# Side-chain changes in a minibinder against a DUF6950 protein

Our target was a DUF6950 domain-containing protein from Methylocystaceae, and the sequence here may represent just one domain of it.

Target sequence: MPMPITEERLDEYLDEVSEDVRFWQDSHCLLFLARWVAVVRPDFALEPLLGRVSGPVSAYRFLQREGGVDAYVSSEAARAGLALTTAAAARLGAIGLVRVPRAKGGDLTFGCIRTASRWSIRTREGLVELDASRIRVQPHLVWDV

The site comprised a helix, the loop leading into it, and nearby aromatic and basic side chains. Facing it was a 73-residue minibinder.

Starting binder: PSIHEQAKQMLRELGFTEEDVKDLMAIADEHGADTLEELIQMFEDFREEADGDKRRKTEKLLKRLRKMLAEMQ

The predicted pose of the binder on its target:
Amino acid sequence: MPMPITEERLDEYLDEVSEDVRFWQDSHCLLFLARWVAVVRPDFALEPLLGRVSGPVSAYRFLQREGGVDAYVSSEAARAGLALTTAAAARLGAIGLVRVPRAKGGDLTFGCIRTASRWSIRTREGLVELDASRIRVQPHLVWDV
Amino acid sequence: PSIHEQAKQMLRELGFTEEDVKDLMAIADEHGADTLEELIQMFEDFREEADGDKRRKTEKLLKRLRKMLAEMQ
């Protein structure tokens, strides 16, 4: 049974994340999302992921074998019974993936979680809060939890 | 030569496999490790997951990169 999602519970999770030591960005994307899902859904099995991703190379190779972060997260979200939705329709606590353009070209993919009016995005330097209506790049994959 | 080309050459000199060299440099490029400081952080993260000979080689790599950073400062 999913636990109720409240602003207080989400804020508590995000505060805990913001106080942690810095994490390698790819590994954090998966763990940021997966740990939140595990908070809401206590029967979500976190341990298989924890054994596979311990740093930049293991995360990179793991995701390549899985077909990329979009494919892996989509498959695991479906297995966990998460409802696919859109950035515009996302409810409090929804998880997502967003591609952010780099100044030198190419994109970086980040994990994000929907707060009341913004998206909380986990970067190497911490959590960045972006107003969902003002960013040019919307999360391209979103699930209600 | 660029910081990435120098790091790539150091990896080869220290005996990393071509597969590891390819993957490490791809990670550096894809994840925006564009400065020497950022590259050092990426390799510190890799050291934490590496073991045995690979960990030891990574420690040697970091020593070279930190020396290079100190000379630029």

On the target, S54 and G55 led into the helical stretch from P56 to R61, with W24, R102, K104, L108 and R124 completing the site. The binder approached mainly through its second and third helices and the loop between them. Every structure and outcome we will discuss was predicted by computation, and none was measured in an assay.

## I27A

Applied to the starting binder, I27A was predicted to favor binding. On the binder's second helix, isoleucine had rested against the target's P56, V57 and Y60. Alanine still reached P56 and Y60, although both it and binder E49 lost their packing with V57. Lost contacts hardly explain a gain, but perhaps the smaller residue eased crowding. This candidate became the current lead.

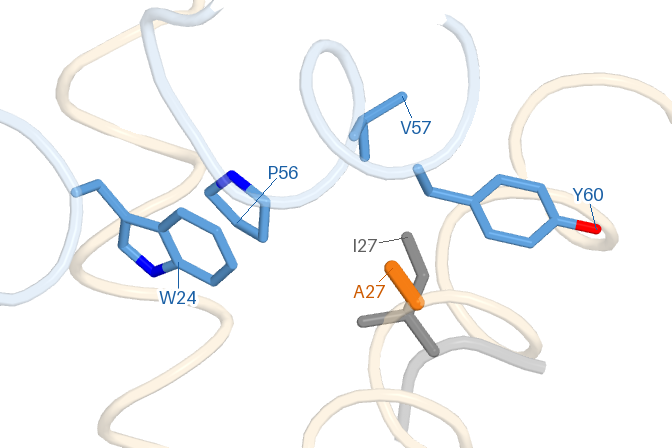
I27A beside target W24, P56, V57 and Y60, with the old side chain in gray, the new one in orange and the target's residues in blue. In every panel, a dashed line is a polar contact in that particular model; a bond that most other predictions lack is treated as absent in the text.

## E49T

E49T in the binder was expected to lower affinity sharply. From the third helix, glutamate had hydrogen-bonded to target S54 and S58 and to the backbone of V57 and S58. Threonine merely touched S54. A helix's first turn exposes backbone NH groups that suit a carboxylate, and a short, neutral side chain probably could not serve them. We kept E49.

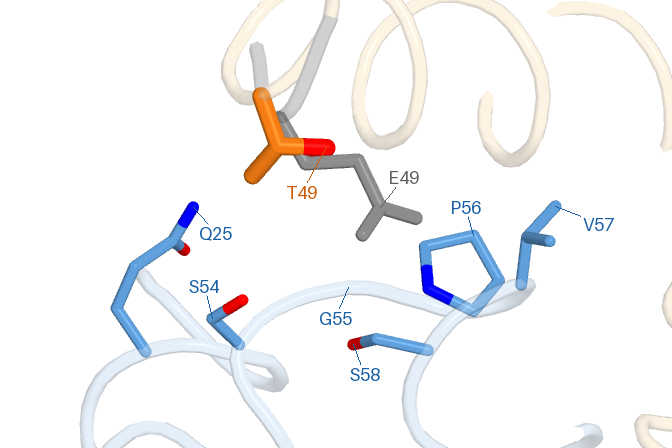
E49T with target Q25 and the stretch from S54 to S58.

## D23E

The D23E variant showed better predicted binding. On the second helix, aspartate already lay against target Y60 and formed a salt bridge with R61. Glutamate, one methylene longer, preserved both and also reached V57, which may explain the gain. Among the accompanying shifts, binder H31 acquired a hydrogen bond to the target's P56 backbone, while binder D20 lost its bridge to R61. The current lead now carried I27A and D23E.

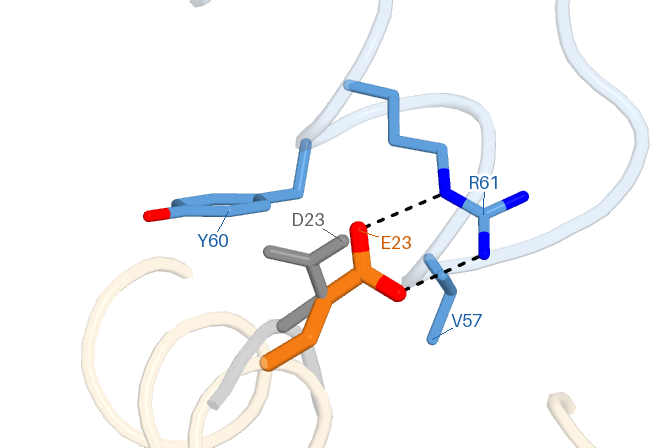
D23E alongside target V57, Y60 and R61.

## Q41Y

The sequence containing Q41Y was modelled as binding far more loosely than the current lead. Both side chains at this third-helix position leaned on target R124. With tyrosine, however, binder D45 lost its salt bridge to R124, and binder E49 its hydrogen bond to the target's G55 backbone. The rigid ring may have unsettled those interactions, and the change was dropped.

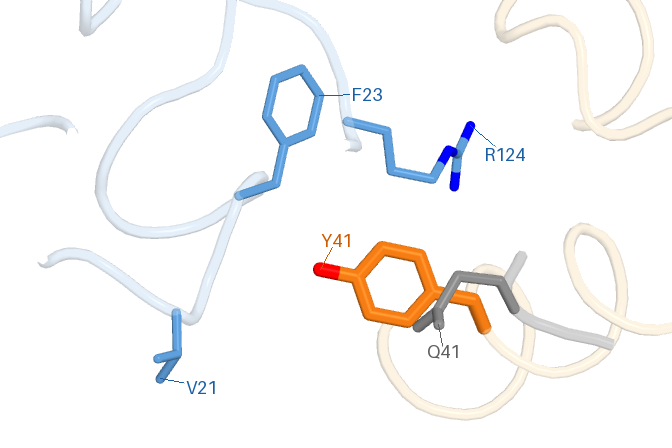
Q41Y near target V21, F23 and R124.

## D45Q

Applied to the current lead, D45Q strongly disfavored binding in the prediction. This third-helix aspartate had hydrogen-bonded to target W24 and paired with R124. Glutamine stayed against W24 and P56 but made neither polar interaction, suggesting that the carboxylate mattered. A new backbone hydrogen bond from binder H31 to R124 apparently could not compensate, so D45 stayed.

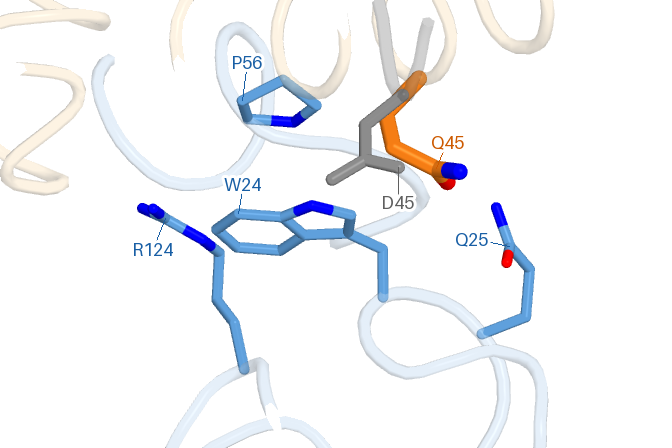
D45Q among target W24, Q25, P56 and R124.

## A26F

A26F, on the binder's second helix, was expected to reduce affinity greatly. Phenylalanine touched target Y60, as alanine had, but the neighboring binder residue A27 lost its own contact with that ring. The added bulk plausibly held Y60 away from the helix. The current lead stood.

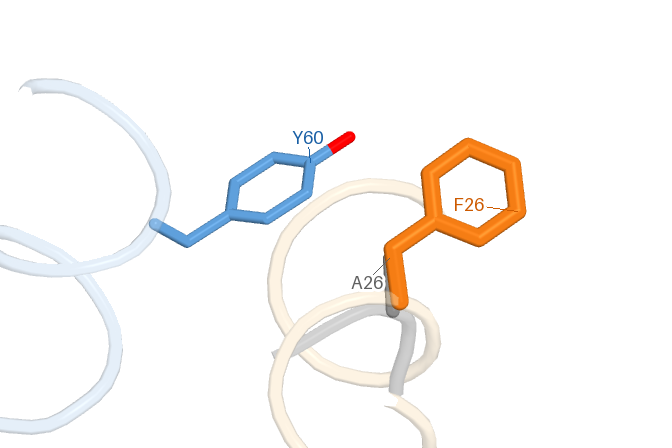
A26F next to target Y60.

## G32E

The G32E variant showed much poorer computed binding. Glycine, in the binder's connecting loop, had only grazed target R102 and L108. Glutamate settled against both, and we might expect an acid to suit an arginine. Yet binder D34 lost its salt bridge to R102, so the new side chain may have disturbed the loop's fit. Glycine was retained.

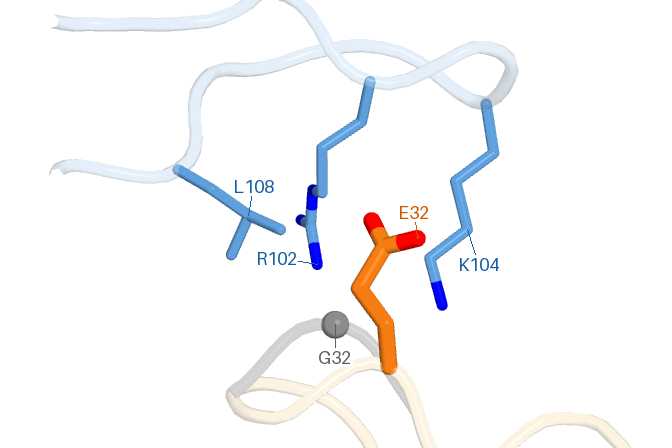
G32E facing target R102, K104 and L108.

## E49F

The sequence containing E49F was predicted to bind much more loosely. Phenylalanine could not supply glutamate's hydrogen bonds to target S54, G55, V57 and S58. That is a likely cause, but this candidate could not be placed reliably on the target, leaving us no new contacts to inspect. It was set aside.

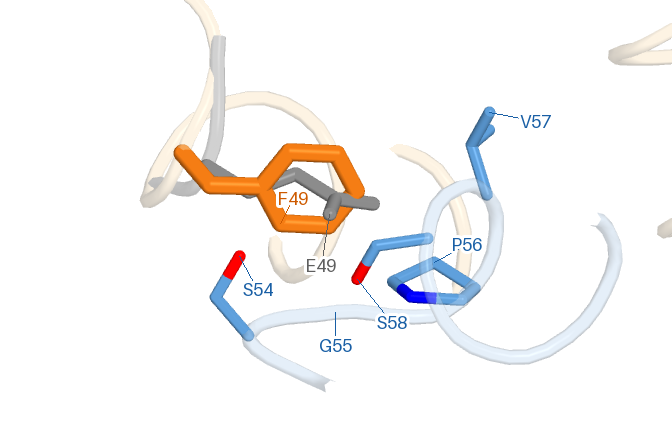
E49F laid onto the earlier design's pose, beside target S54 through S58.

## G32L

Introduced into the current lead, G32L was computed to weigh heavily against binding. No trustworthy arrangement of the complex emerged. Since a hydrophobic residue had now fared as poorly as an acidic one, the loop near target R102 and L108 probably depended on glycine's small size or backbone freedom. We kept G32.

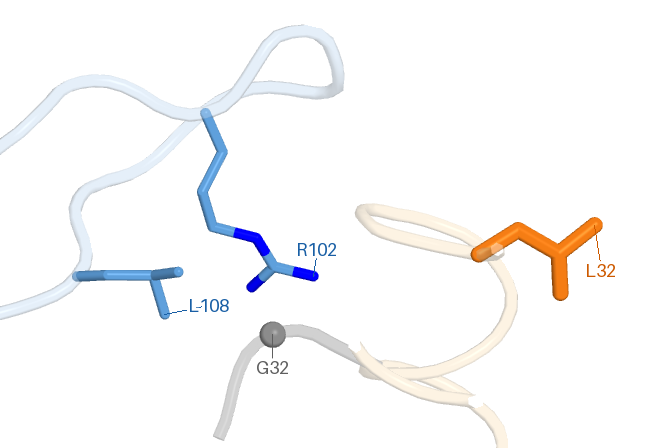
G32L superimposed on the earlier design's pose, with target R102 and L108.

## Q41R

Q41R in the binder was expected to leave affinity essentially intact. Arginine maintained the contact with target R124 but brought like charges together, while binder D29 gained a salt bridge to target K104. Those effects may have balanced, and a flexible chain may have fitted more easily than tyrosine's ring. The change was not carried forward.

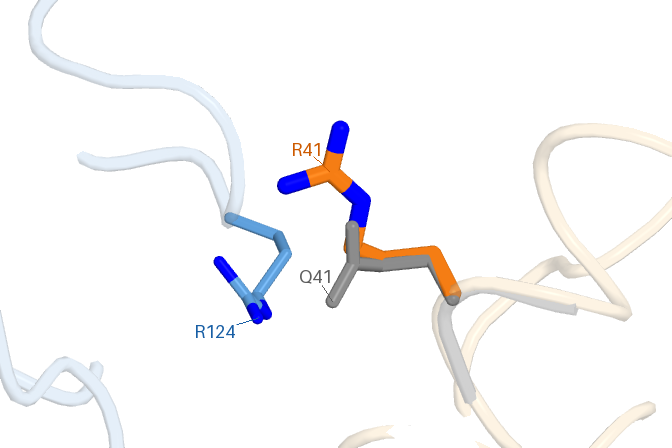
Q41R beside target R124.

## D45W

The D45W variant showed poorer predicted binding. Tryptophan lay against target W24, P56 and R124, without aspartate's hydrogen bond or salt bridge. Its broad surface, or a new bridge from binder E38 to R124, might explain why it cost less than glutamine had. The current lead kept aspartate.

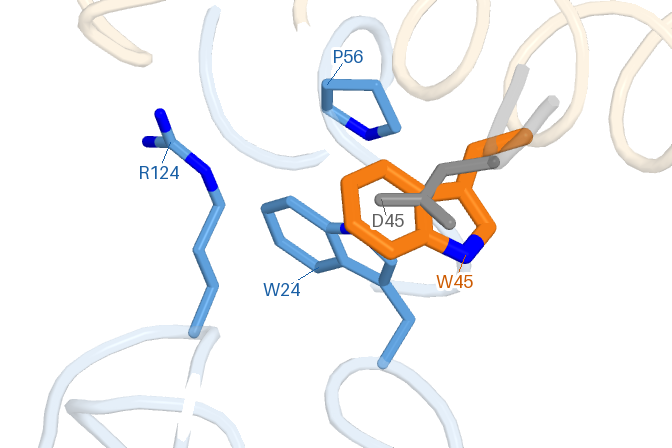
D45W with target W24, P56 and R124.

## K22Q

The sequence containing K22Q was modelled as binding about as tightly as the current lead. Neither lysine nor glutamine at this second-helix position made lasting contact with the target, consistent with the lack of effect. K22 remained.

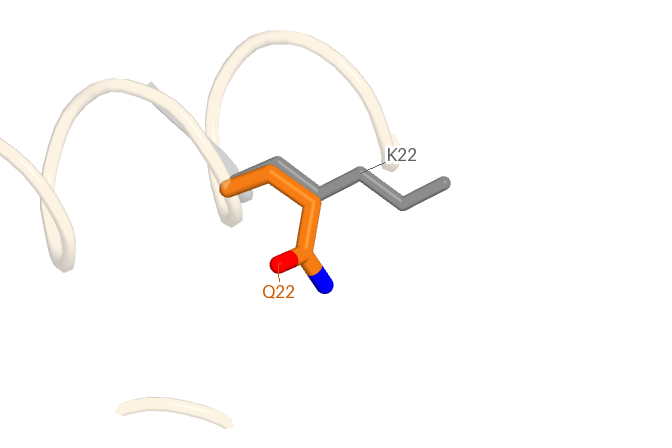
K22Q, with no target residue near enough to be drawn.

## G32Q

Applied to the current lead, G32Q was predicted to disfavor binding strongly. Glutamine made fuller contact with target R102 and L108 than glycine had, but packing was lost between binder D34 and target K104, and between binder Q41 and target R124. A neutral polar residue thus seemed no easier to accommodate, and glycine stayed.

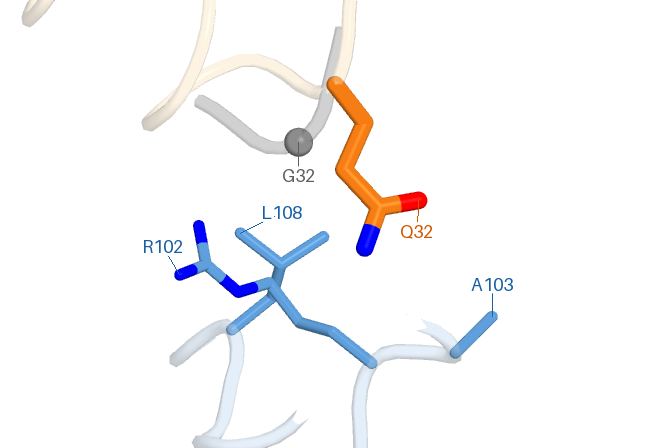
G32Q near target R102, A103 and L108.

## E49Y

E49Y in the binder was expected to cause a large drop in affinity. Its placement on the target was too uncertain to interpret. Presumably a hydroxyl on a bulky ring could not reproduce glutamate's hydrogen bonding around target S54 to S58. This candidate went no further.

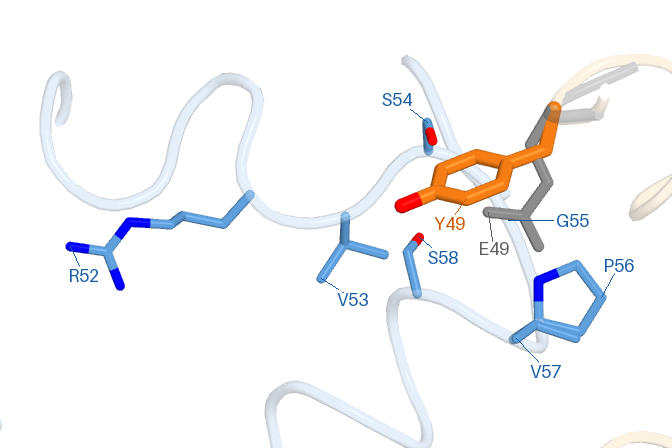
E49Y overlaid on the earlier design's pose, alongside target R52 through S58.

## E23R

The E23R variant showed far poorer binding in the prediction. Arginine still touched target R61, but the salt bridge gave way to adjacent positive charges, and packing with V57 and Y60 disappeared. Repulsion and lost packing probably both contributed. We kept E23.

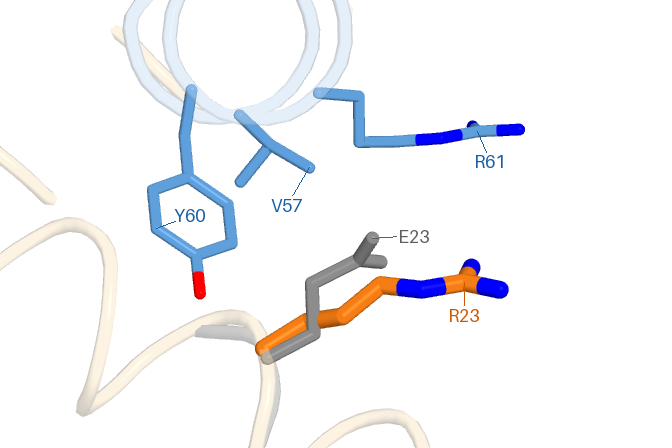
E23R facing target V57, Y60 and R61.

## E23I

The sequence containing E23I was computed to bind with roughly unchanged tightness. Isoleucine gave up target Y60 and R61, retaining only V57, so the salt bridge appeared replaceable. Notice that glutamate and isoleucine both reached V57, whereas the less favored aspartate and arginine did not. The current lead was unchanged.

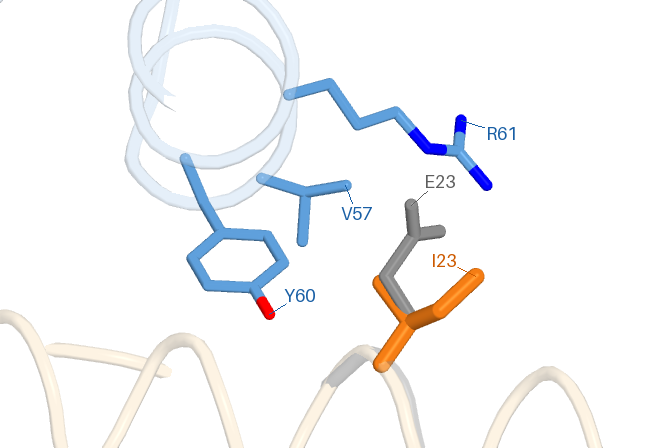
E23I with target V57, Y60 and R61.

## D29E

Made in the current lead, D29E was predicted to be about neutral for binding. Glutamate kept this second-helix position's backbone hydrogen bond and salt bridge with target R102, and added a bridge to K104. Meanwhile, binder Q41 lost touch with target R124, possibly offsetting any benefit. D29 stayed.

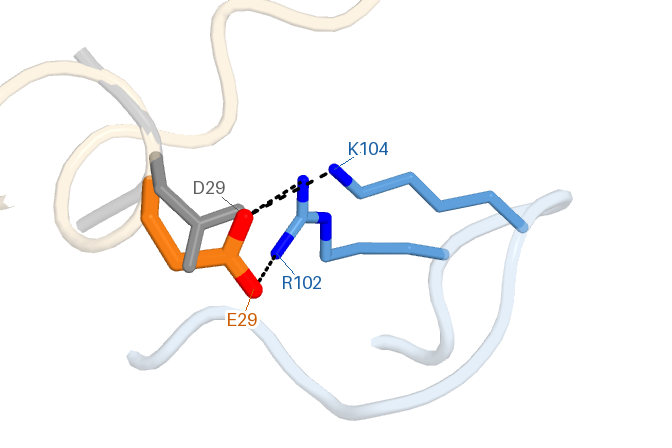
D29E beside target R102 and K104.

## M42F

M42F in the binder was expected to raise affinity for the target. From the third helix, methionine had touched target P56, whereas phenylalanine covered both P56 and V57. The flat ring probably buried this hydrophobic patch more fully. This candidate became the current lead.

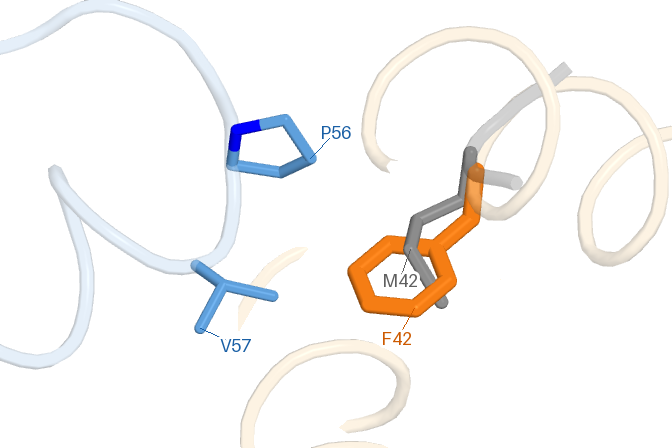
M42F against target P56 and V57.

## I27A, D23E and M42F together

The best design overall carried these three changes. Its predicted binding was far better than that of the starting sequence, and its interface was modelled with confidence.

Final binder: PSIHEQAKQMLRELGFTEEDVKELMAAADEHGADTLEELIQFFEDFREEADGDKRRKTEKLLKRLRKMLAEMQ

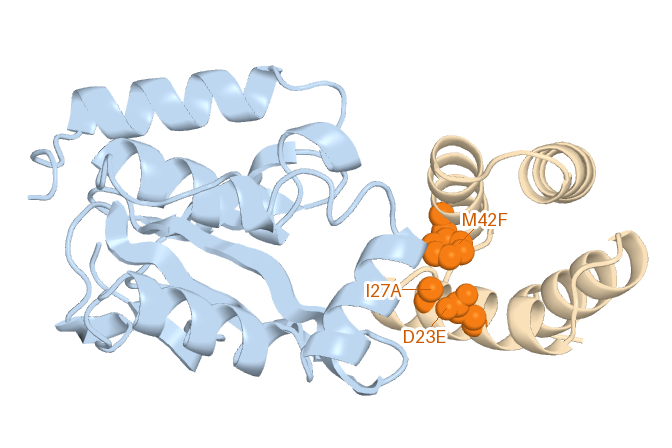
The whole final complex, with the target in pale blue, the binder in pale orange and the side chains from D23E, I27A and M42F as orange spheres.

So what did this target want from a binder? The predictions favored acidic side chains at two binder positions: E49, hydrogen-bonding where the target's loop entered its helix, and D45, engaging target W24 and R124. Every replacement tried at either position fared worse. Binder D29 and D34 also paired with target R102, though removing their charges was never tested.

Around target P56, V57 and Y60, the predictions favored a ring at binder position 42, alanines at 26 and 27, and a side chain at 23 that reached V57, either glutamate or isoleucine. Binder E30, H31 and F46 added to this surface but were never varied.

Finally, they favored keeping glycine at binder position 32 and avoiding bulk at 26 and 27, tyrosine at 41, and arginine at 23, opposite target R61.